# Side-chain changes in a nanobody against an Hpt domain

Our target was an Hpt domain protein from an unclassified Methyloversatilis, and the site was a mostly helical surface that mixed exposed leucines with charged residues.

The target sequence: MPPDSDIAANPVIDAVRIDDLRALLGDALDDILRTWLEDAPAGLAAARRAGQAGEPDALIKAIHGVKGSAGNVGAIELSEVSGVLERRLKRADPALDLDAELTRLDTCYTRAACHIRTLIRS

The starting nanobody: EVQLLESGGGEVQPGGSLRLSCAASGFTFSKYDMHWYRQAPGKQREWVSTILTNLRASYAESVKGRFTISRDNAKNTLYLQMSSLRAEDTAVYYCARVDLGQPLSTVWGQGTLVTVKP

Predicted starting complex, target first:
Amino acid sequence: MPPDSDIAANPVIDAVRIDDLRALLGDALDDILRTWLEDAPAGLAAARRAGQAGEPDALIKAIHGVKGSAGNVGAIELSEVSGVLERRLKRADPALDLDAELTRLDTCYTRAACHIRTLIRS
Amino acid sequence: EVQLLESGGGEVQPGGSLRLSCAASGFTFSKYDMHWYRQAPGKQREWVSTILTNLRASYAESVKGRFTISRDNAKNTLYLQMSSLRAEDTAVYYCARVDLGQPLSTVWGQGTLVTVKP
């Protein structure tokens, strides 16, 4: 499929990924998901601080971290939106409204967190 | 090269204890969650226990209260203390490093055999 297909929206959670991880990791997945829920806001806050400080390399690194950790736990919407933002930052897109994009990531995290909390069994 | 080398297996009577070790090399051990799995004859490999980088530990229901996972990041070593062993614990035990982004790239050790004699 082309990278910019007209799929209406990414699902918030990659359910197949979650099922595969549960089969592999058993109850340890609950602790992994809790750790992500606790840690991801710090990654987003680091991105905001780097943006406010005018530090583009630190900003790109923070966004890359958010993308990777979200993908690992199946938070596919947050991971994909972070990836798009990372690419725009690397090409210094002059149309980029950074505050708006970071707010969009916060919203994606909130949706993912709500869903992930329902998946934790213990 | 990433390597995991288990040791400490052997024969034990029911009710006995064993301590398994897993020596890790070729990666920054402290940065990875680590896991124990086991495979009994004729059965699929099953998850036994996990210890996260923040030291939180999780256990399969069948081993809770009897097994304790721990790690020594200074020695790059993962441990499994097994007590109150039962015949159904007989298996080859594997340590593993699971990559959440690429689970098919899980690194396995060669395993250490634990036999609990009836």

Numbering ran sequentially along each chain, without an antibody scheme. The target offered hydrophobic L21, L24, L25, A28 and I32, alongside polar R17, D31, T35, E38 and N72. All structures and binding effects here were computed, and none was tested by experiment. Each variant was made from, and compared with, the best design so far, called the reference.

## 1. G101T and L104I

We began in the binder's CDR3, where G101 grazed target R17 and N72, and L104 had no lasting contact. Against the starting design, the pair likely won on binding and became the reference.

T101 made a backbone hydrogen bond to target R17, I104 packed against target L21, and binder Q102 gained a hydrogen bond to the backbone of target G71. The beta-branched residues may have steadied the loop, though neither could be credited alone.

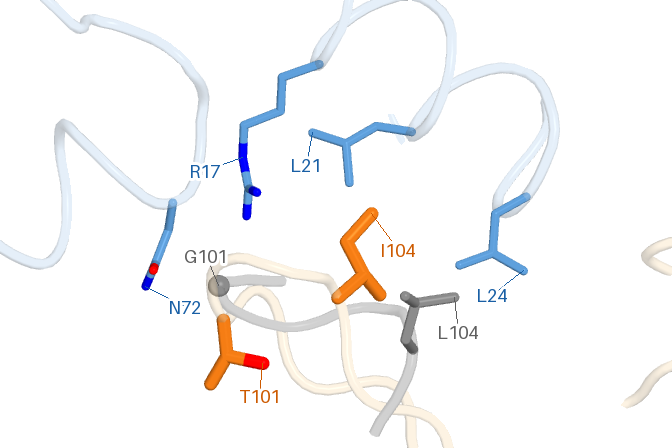
G101T and L104I near target R17, L21, L24 and N72, with old side chains gray, new ones orange and target residues blue. Dashes in these pictures mark polar contacts in a single prediction; the text follows the consensus of the predictions, so the two can differ.

## 2. H35R

In CDR1, H35 lightly touched target L25. The H35R variant's predicted binding fell far short of the reference. No reliable pose emerged, perhaps because a long, charged side chain fitted poorly beside a leucine.

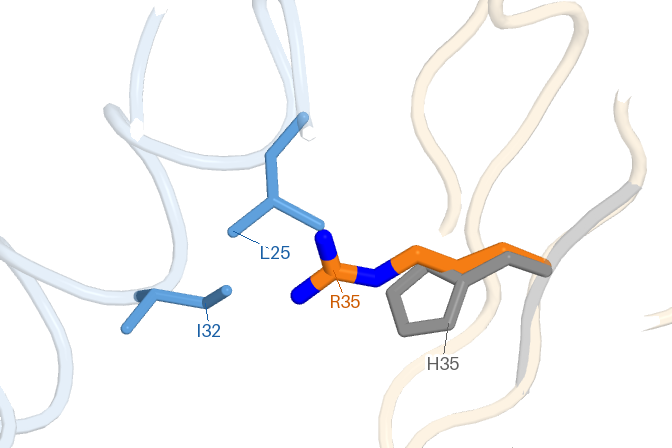
H35R laid onto the earlier pose, with target L25 and I32.

## 3. R56G and Y59R

In CDR2, R56 lay against target D31 and formed a salt bridge with it, while Y59 brushed target D27. This form was predicted to grip far less tightly. Neither new residue held a contact. Losing arginine's charge and reach was a plausible cause, although the changes were not separated.

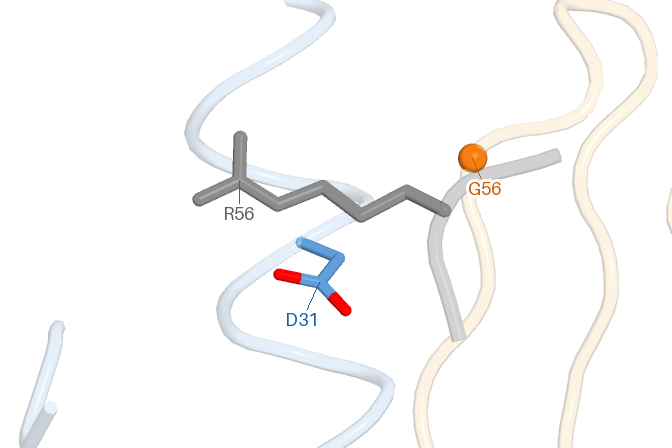
R56G beside target D31.

## 4. T101S and I104L

Back in CDR3, T101 had its backbone bond to target R17, and I104 rested on target L21. With both changed, modeled association was strongly disfavored. S101 only skimmed target R17 and N72, L104 lost the packing, and the bond to target G71 disappeared. Even these conservative swaps removed beta-branching, again suggesting that loop shape mattered.

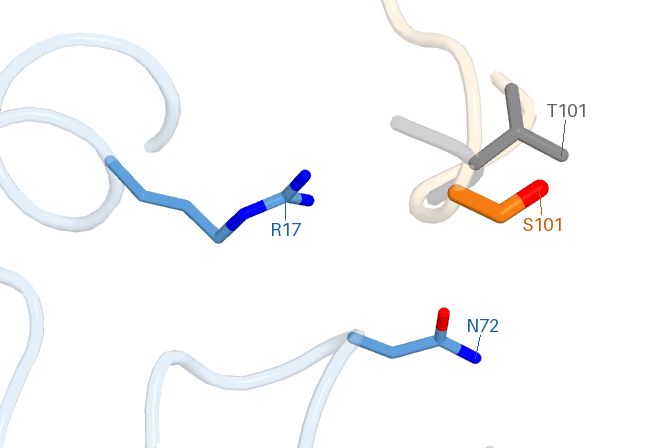
T101S with target R17 and N72.

## 5. L100D

Binder L100 packed against target N72 and made a backbone hydrogen bond to target R17. Against the reference, L100D likely lost heavily on binding. The binder could not be placed with confidence, possibly reflecting the cost of burying a carboxylate near hydrophobic residues.

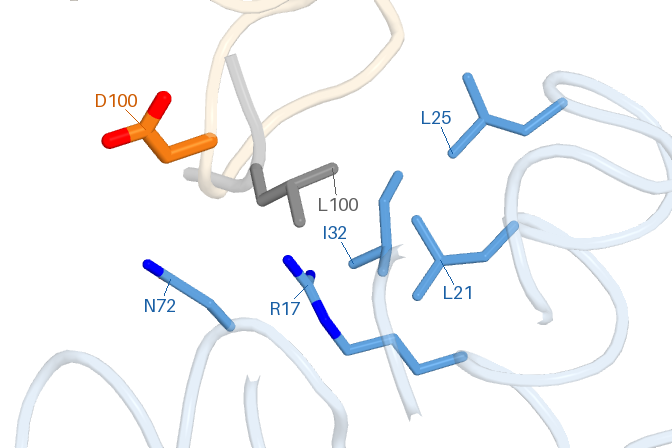
L100D laid onto the earlier pose, with target R17, L21, L25, I32 and N72.

## 6. Y59K

Binder Y59 made only glancing contact with target D27. The Y59K variant outperformed the reference in predicted binding and was carried forward. Lysine touched that aspartate just as lightly, so contacts did not explain the gain, though longer-range attraction to the acidic surface might.

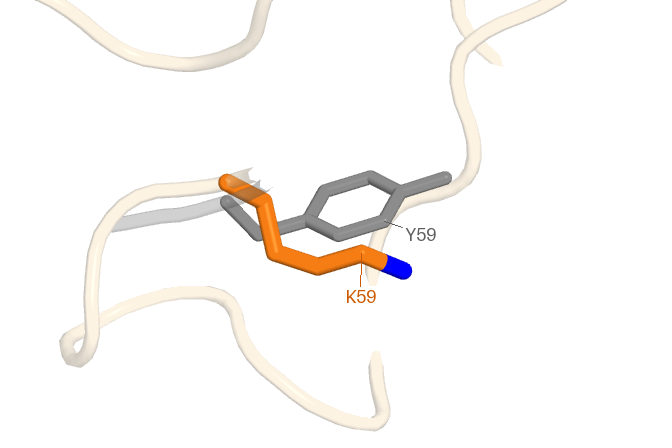
Y59K, with no target residue close enough to draw.

## 7. Y32H

In CDR1, Y32 had no stable target contact. The Y32H form was predicted to grip more tightly, and it became the reference. Histidine made no stable contact either, leaving the improvement unexplained.

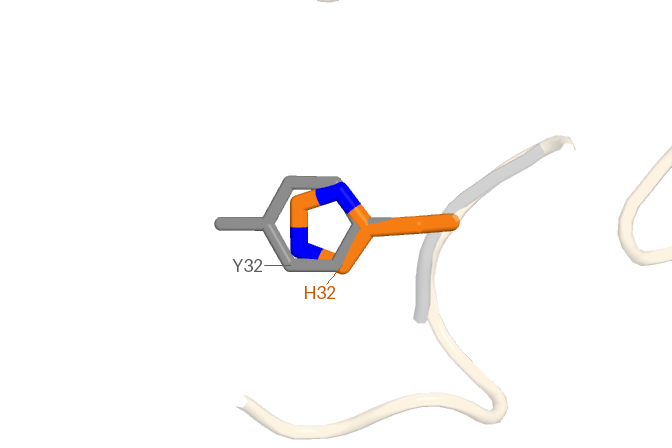
Y32H, with no target residue within drawing range.

## 8. V98I and L100W

Binder V98 sat against target L24 and L25, while L100 engaged target R17 and N72. For the binder carrying both changes, computed association was strongly disfavored.

I98 kept the same partners, and W100 added target L21, L25, I32 and V73. But in CDR2, L52 lost its packing and N54 lost its hydrogen bond to target T35. Extra bulk in one loop may have pried another away.

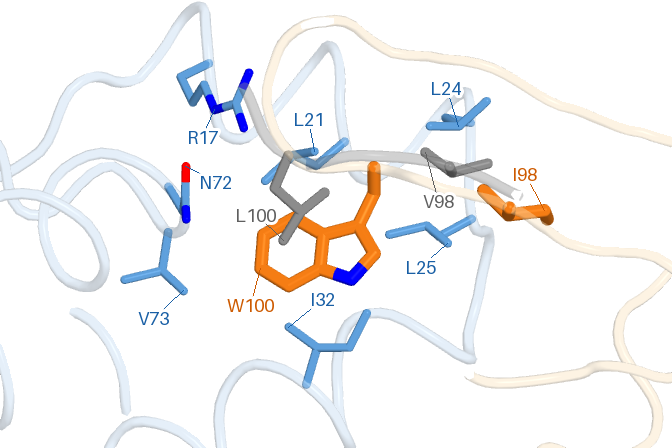
V98I and L100W among target R17, L21, L24, L25, I32, N72 and V73.

## 9. R56K and S58E

By now, binder R56 packed against target D31, hydrogen-bonded to T35 and formed a salt bridge with E38. Binder S58 grazed target D27, A28 and D31. The pair likely lost on binding by a wide margin.

K56 paired with target D31 instead, but sat near positive target R34, and E58 brought negative charge close to that same aspartate. Repulsion and the loss of bonds to target T35 probably both contributed.

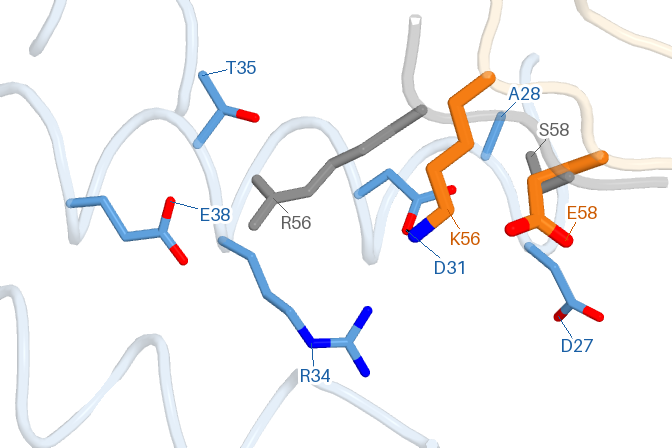
R56K and S58E with target D27, A28, D31, R34, T35 and E38.

## 10. H35L

We returned to binder H35 and its faint contact with target L25. The H35L variant greatly underperformed the reference in predicted binding. Leucine merely brushed target A28, while binder L52, N54 and R56 each lost a contact. Histidine may have helped position CDR2 in a way neither replacement could.

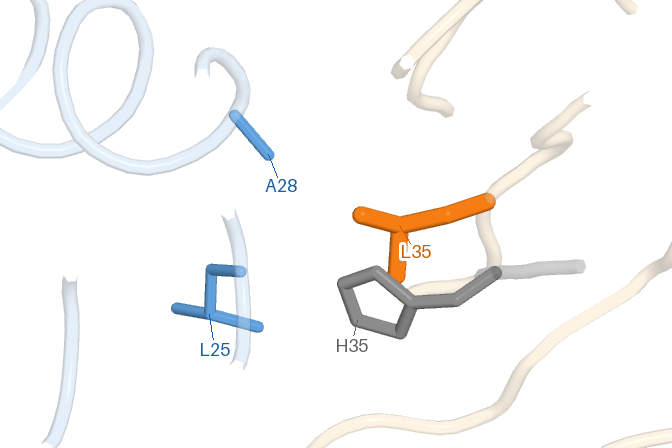
H35L near target L25 and A28.

## 11. Q102E

Binder Q102 hydrogen-bonded to the backbone of target G71. The Q102E form was expected to grip about as tightly, and the reference stayed. Glutamate formed a salt bridge with target R17 instead, apparently trading one polar interaction for another of similar worth.

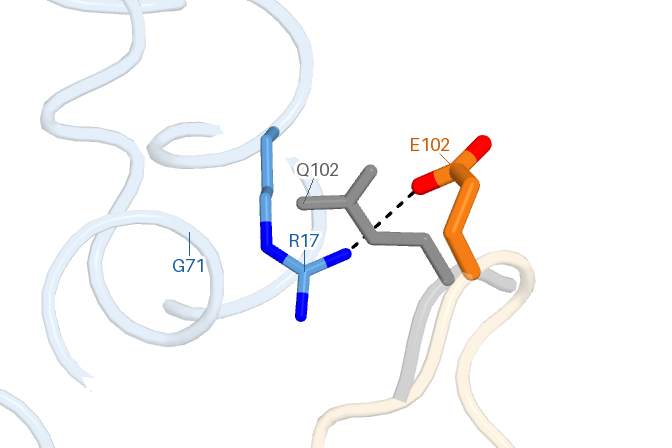
Q102E with target R17 and G71.

## 12. N54D and S58D

Binder N54 hydrogen-bonded to target T35, and S58 skimmed target D27, A28 and D31. With two aspartates, modeled association was heavily disfavored. The binder adopted a different pose, where D54 had no steady partner and D58 paired with target R117. The acidic site had probably repelled the added charges.

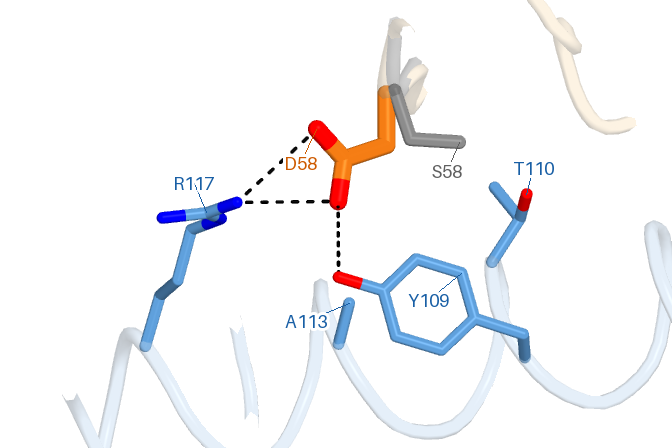
S58D with target Y109, T110, A113 and R117, the old binder laid onto the new pose.

## 13. R56F

Here binder R56, which reached target D31, T35 and E38, was changed alone. Against the reference, R56F likely lost badly on binding. Phenylalanine kept only the packing against target D31, and binder N54 also lost its hydrogen bond. Bulk alone seemed unable to replace arginine's polar interactions.

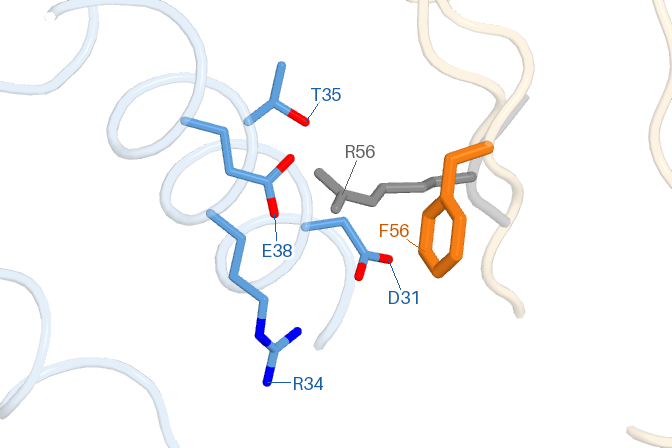
R56F with target D31, R34, T35 and E38.

## 14. I104V

Binder I104 rested on target L21. The I104V variant's computed binding fell far below the reference. Valine, one carbon smaller, made no lasting contact. Since it too was beta-branched, the position apparently needed isoleucine's reach as well as its shape.

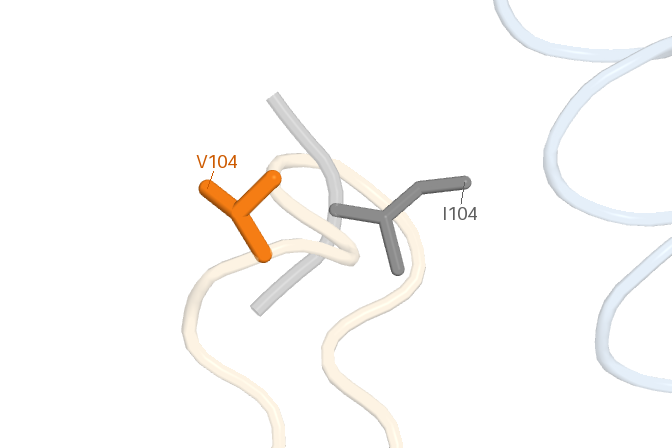
I104V, the old binder laid onto the new pose, with no target residue close enough to draw.

## 15. L100F and T106L

Binder L100 contacted target R17 and N72, and T106 just reached target L24. This form was predicted to hold the target much less tightly. L106 packed against target L24, but binder V98 lost that contact, and F100 lacked the bond to target R17. The larger side chains may have displaced the loop.

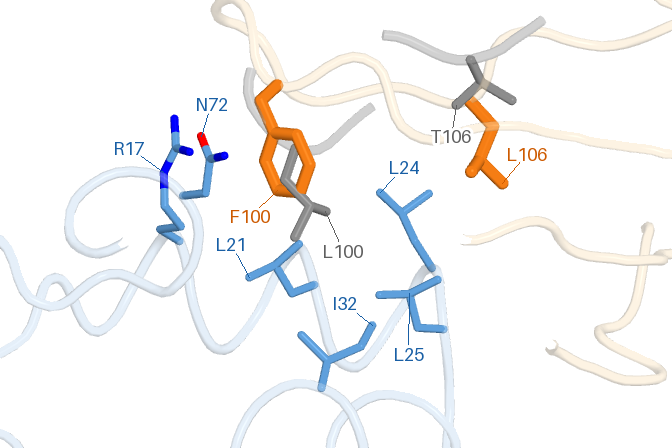
L100F and T106L among target R17, L21, L24, L25, I32 and N72.

## 16. D33L

In CDR1, D33 scarcely touched target I32. For the binder carrying D33L, predicted association was strongly disfavored. Leucine did pack against that isoleucine, but binder N54 and R56 both lost their hydrogen bonds to target T35, probably a poor exchange.

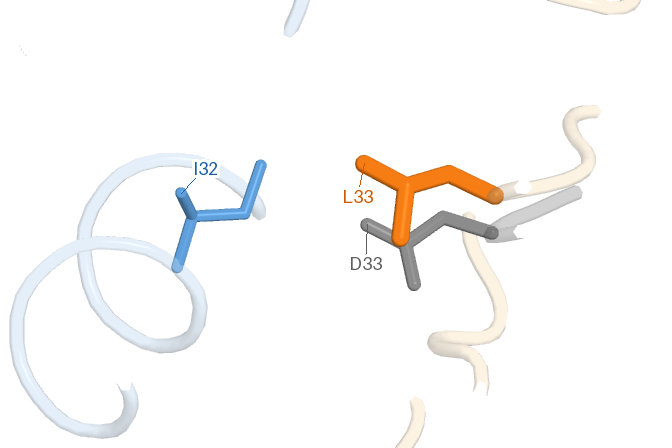
D33L beside target I32.

## 17. Q102D and I104V

Binder Q102 bonded to target G71, and I104 leaned on target L21. Against the reference, the pair likely lost a great deal of binding. Neither shorter side chain held a contact, and new packing by binder L100 and T101 apparently could not compensate. I104V had been costly alone, so the share due to Q102D remained unclear.

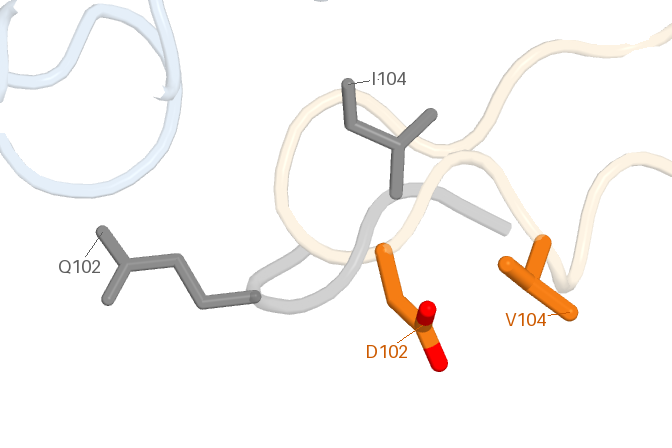
Q102D and I104V, the old binder laid onto the new pose, with no target residue near enough to draw.

## The design and its interface

The best design overall carried Y32H, Y59K, G101T and L104I. Its predicted binding was far better than the start's, and its interface was modeled with confidence.

Its sequence: EVQLLESGGGEVQPGGSLRLSCAASGFTFSKHDMHWYRQAPGKQREWVSTILTNLRASKAESVKGRFTISRDNAKNTLYLQMSSLRAEDTAVYYCARVDLTQPISTVWGQGTLVTVKP

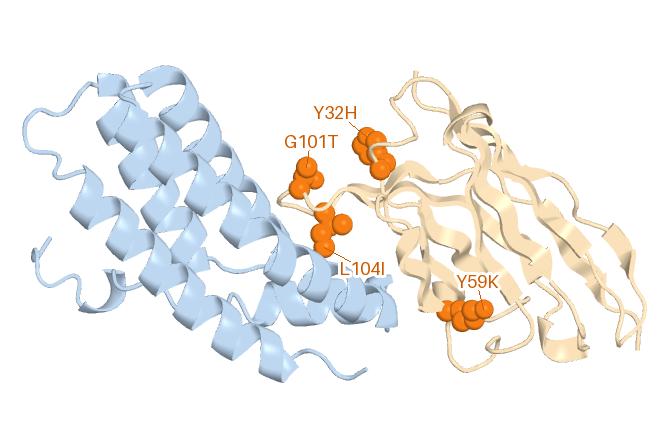
The final complex, with the target pale blue, the binder pale orange and side chains that differ from the start as orange spheres.

So what did this target want? The predictions favored hydrophobic cover for its leucines, supplied by binder Y37, W47, V98 and especially isoleucine at 104. They also favored leucine at binder position 100 and threonine at 101, with backbone bonds to target R17, and accepted glutamine or glutamate at 102.

In CDR2, the favored arrangement had T50 and L52 packing against the helix, N54 bonding to target T35, and R56 reaching target D31, T35 and E38. Lysine at binder position 59 and histidines at 32 and 35 were preferred despite little direct contact.

The predictions argued against acidic residues at binder position 100 or facing the acidic helix, against shortening 104, and against added packing that came at the expense of the hydrogen bonds to target T35 or R17.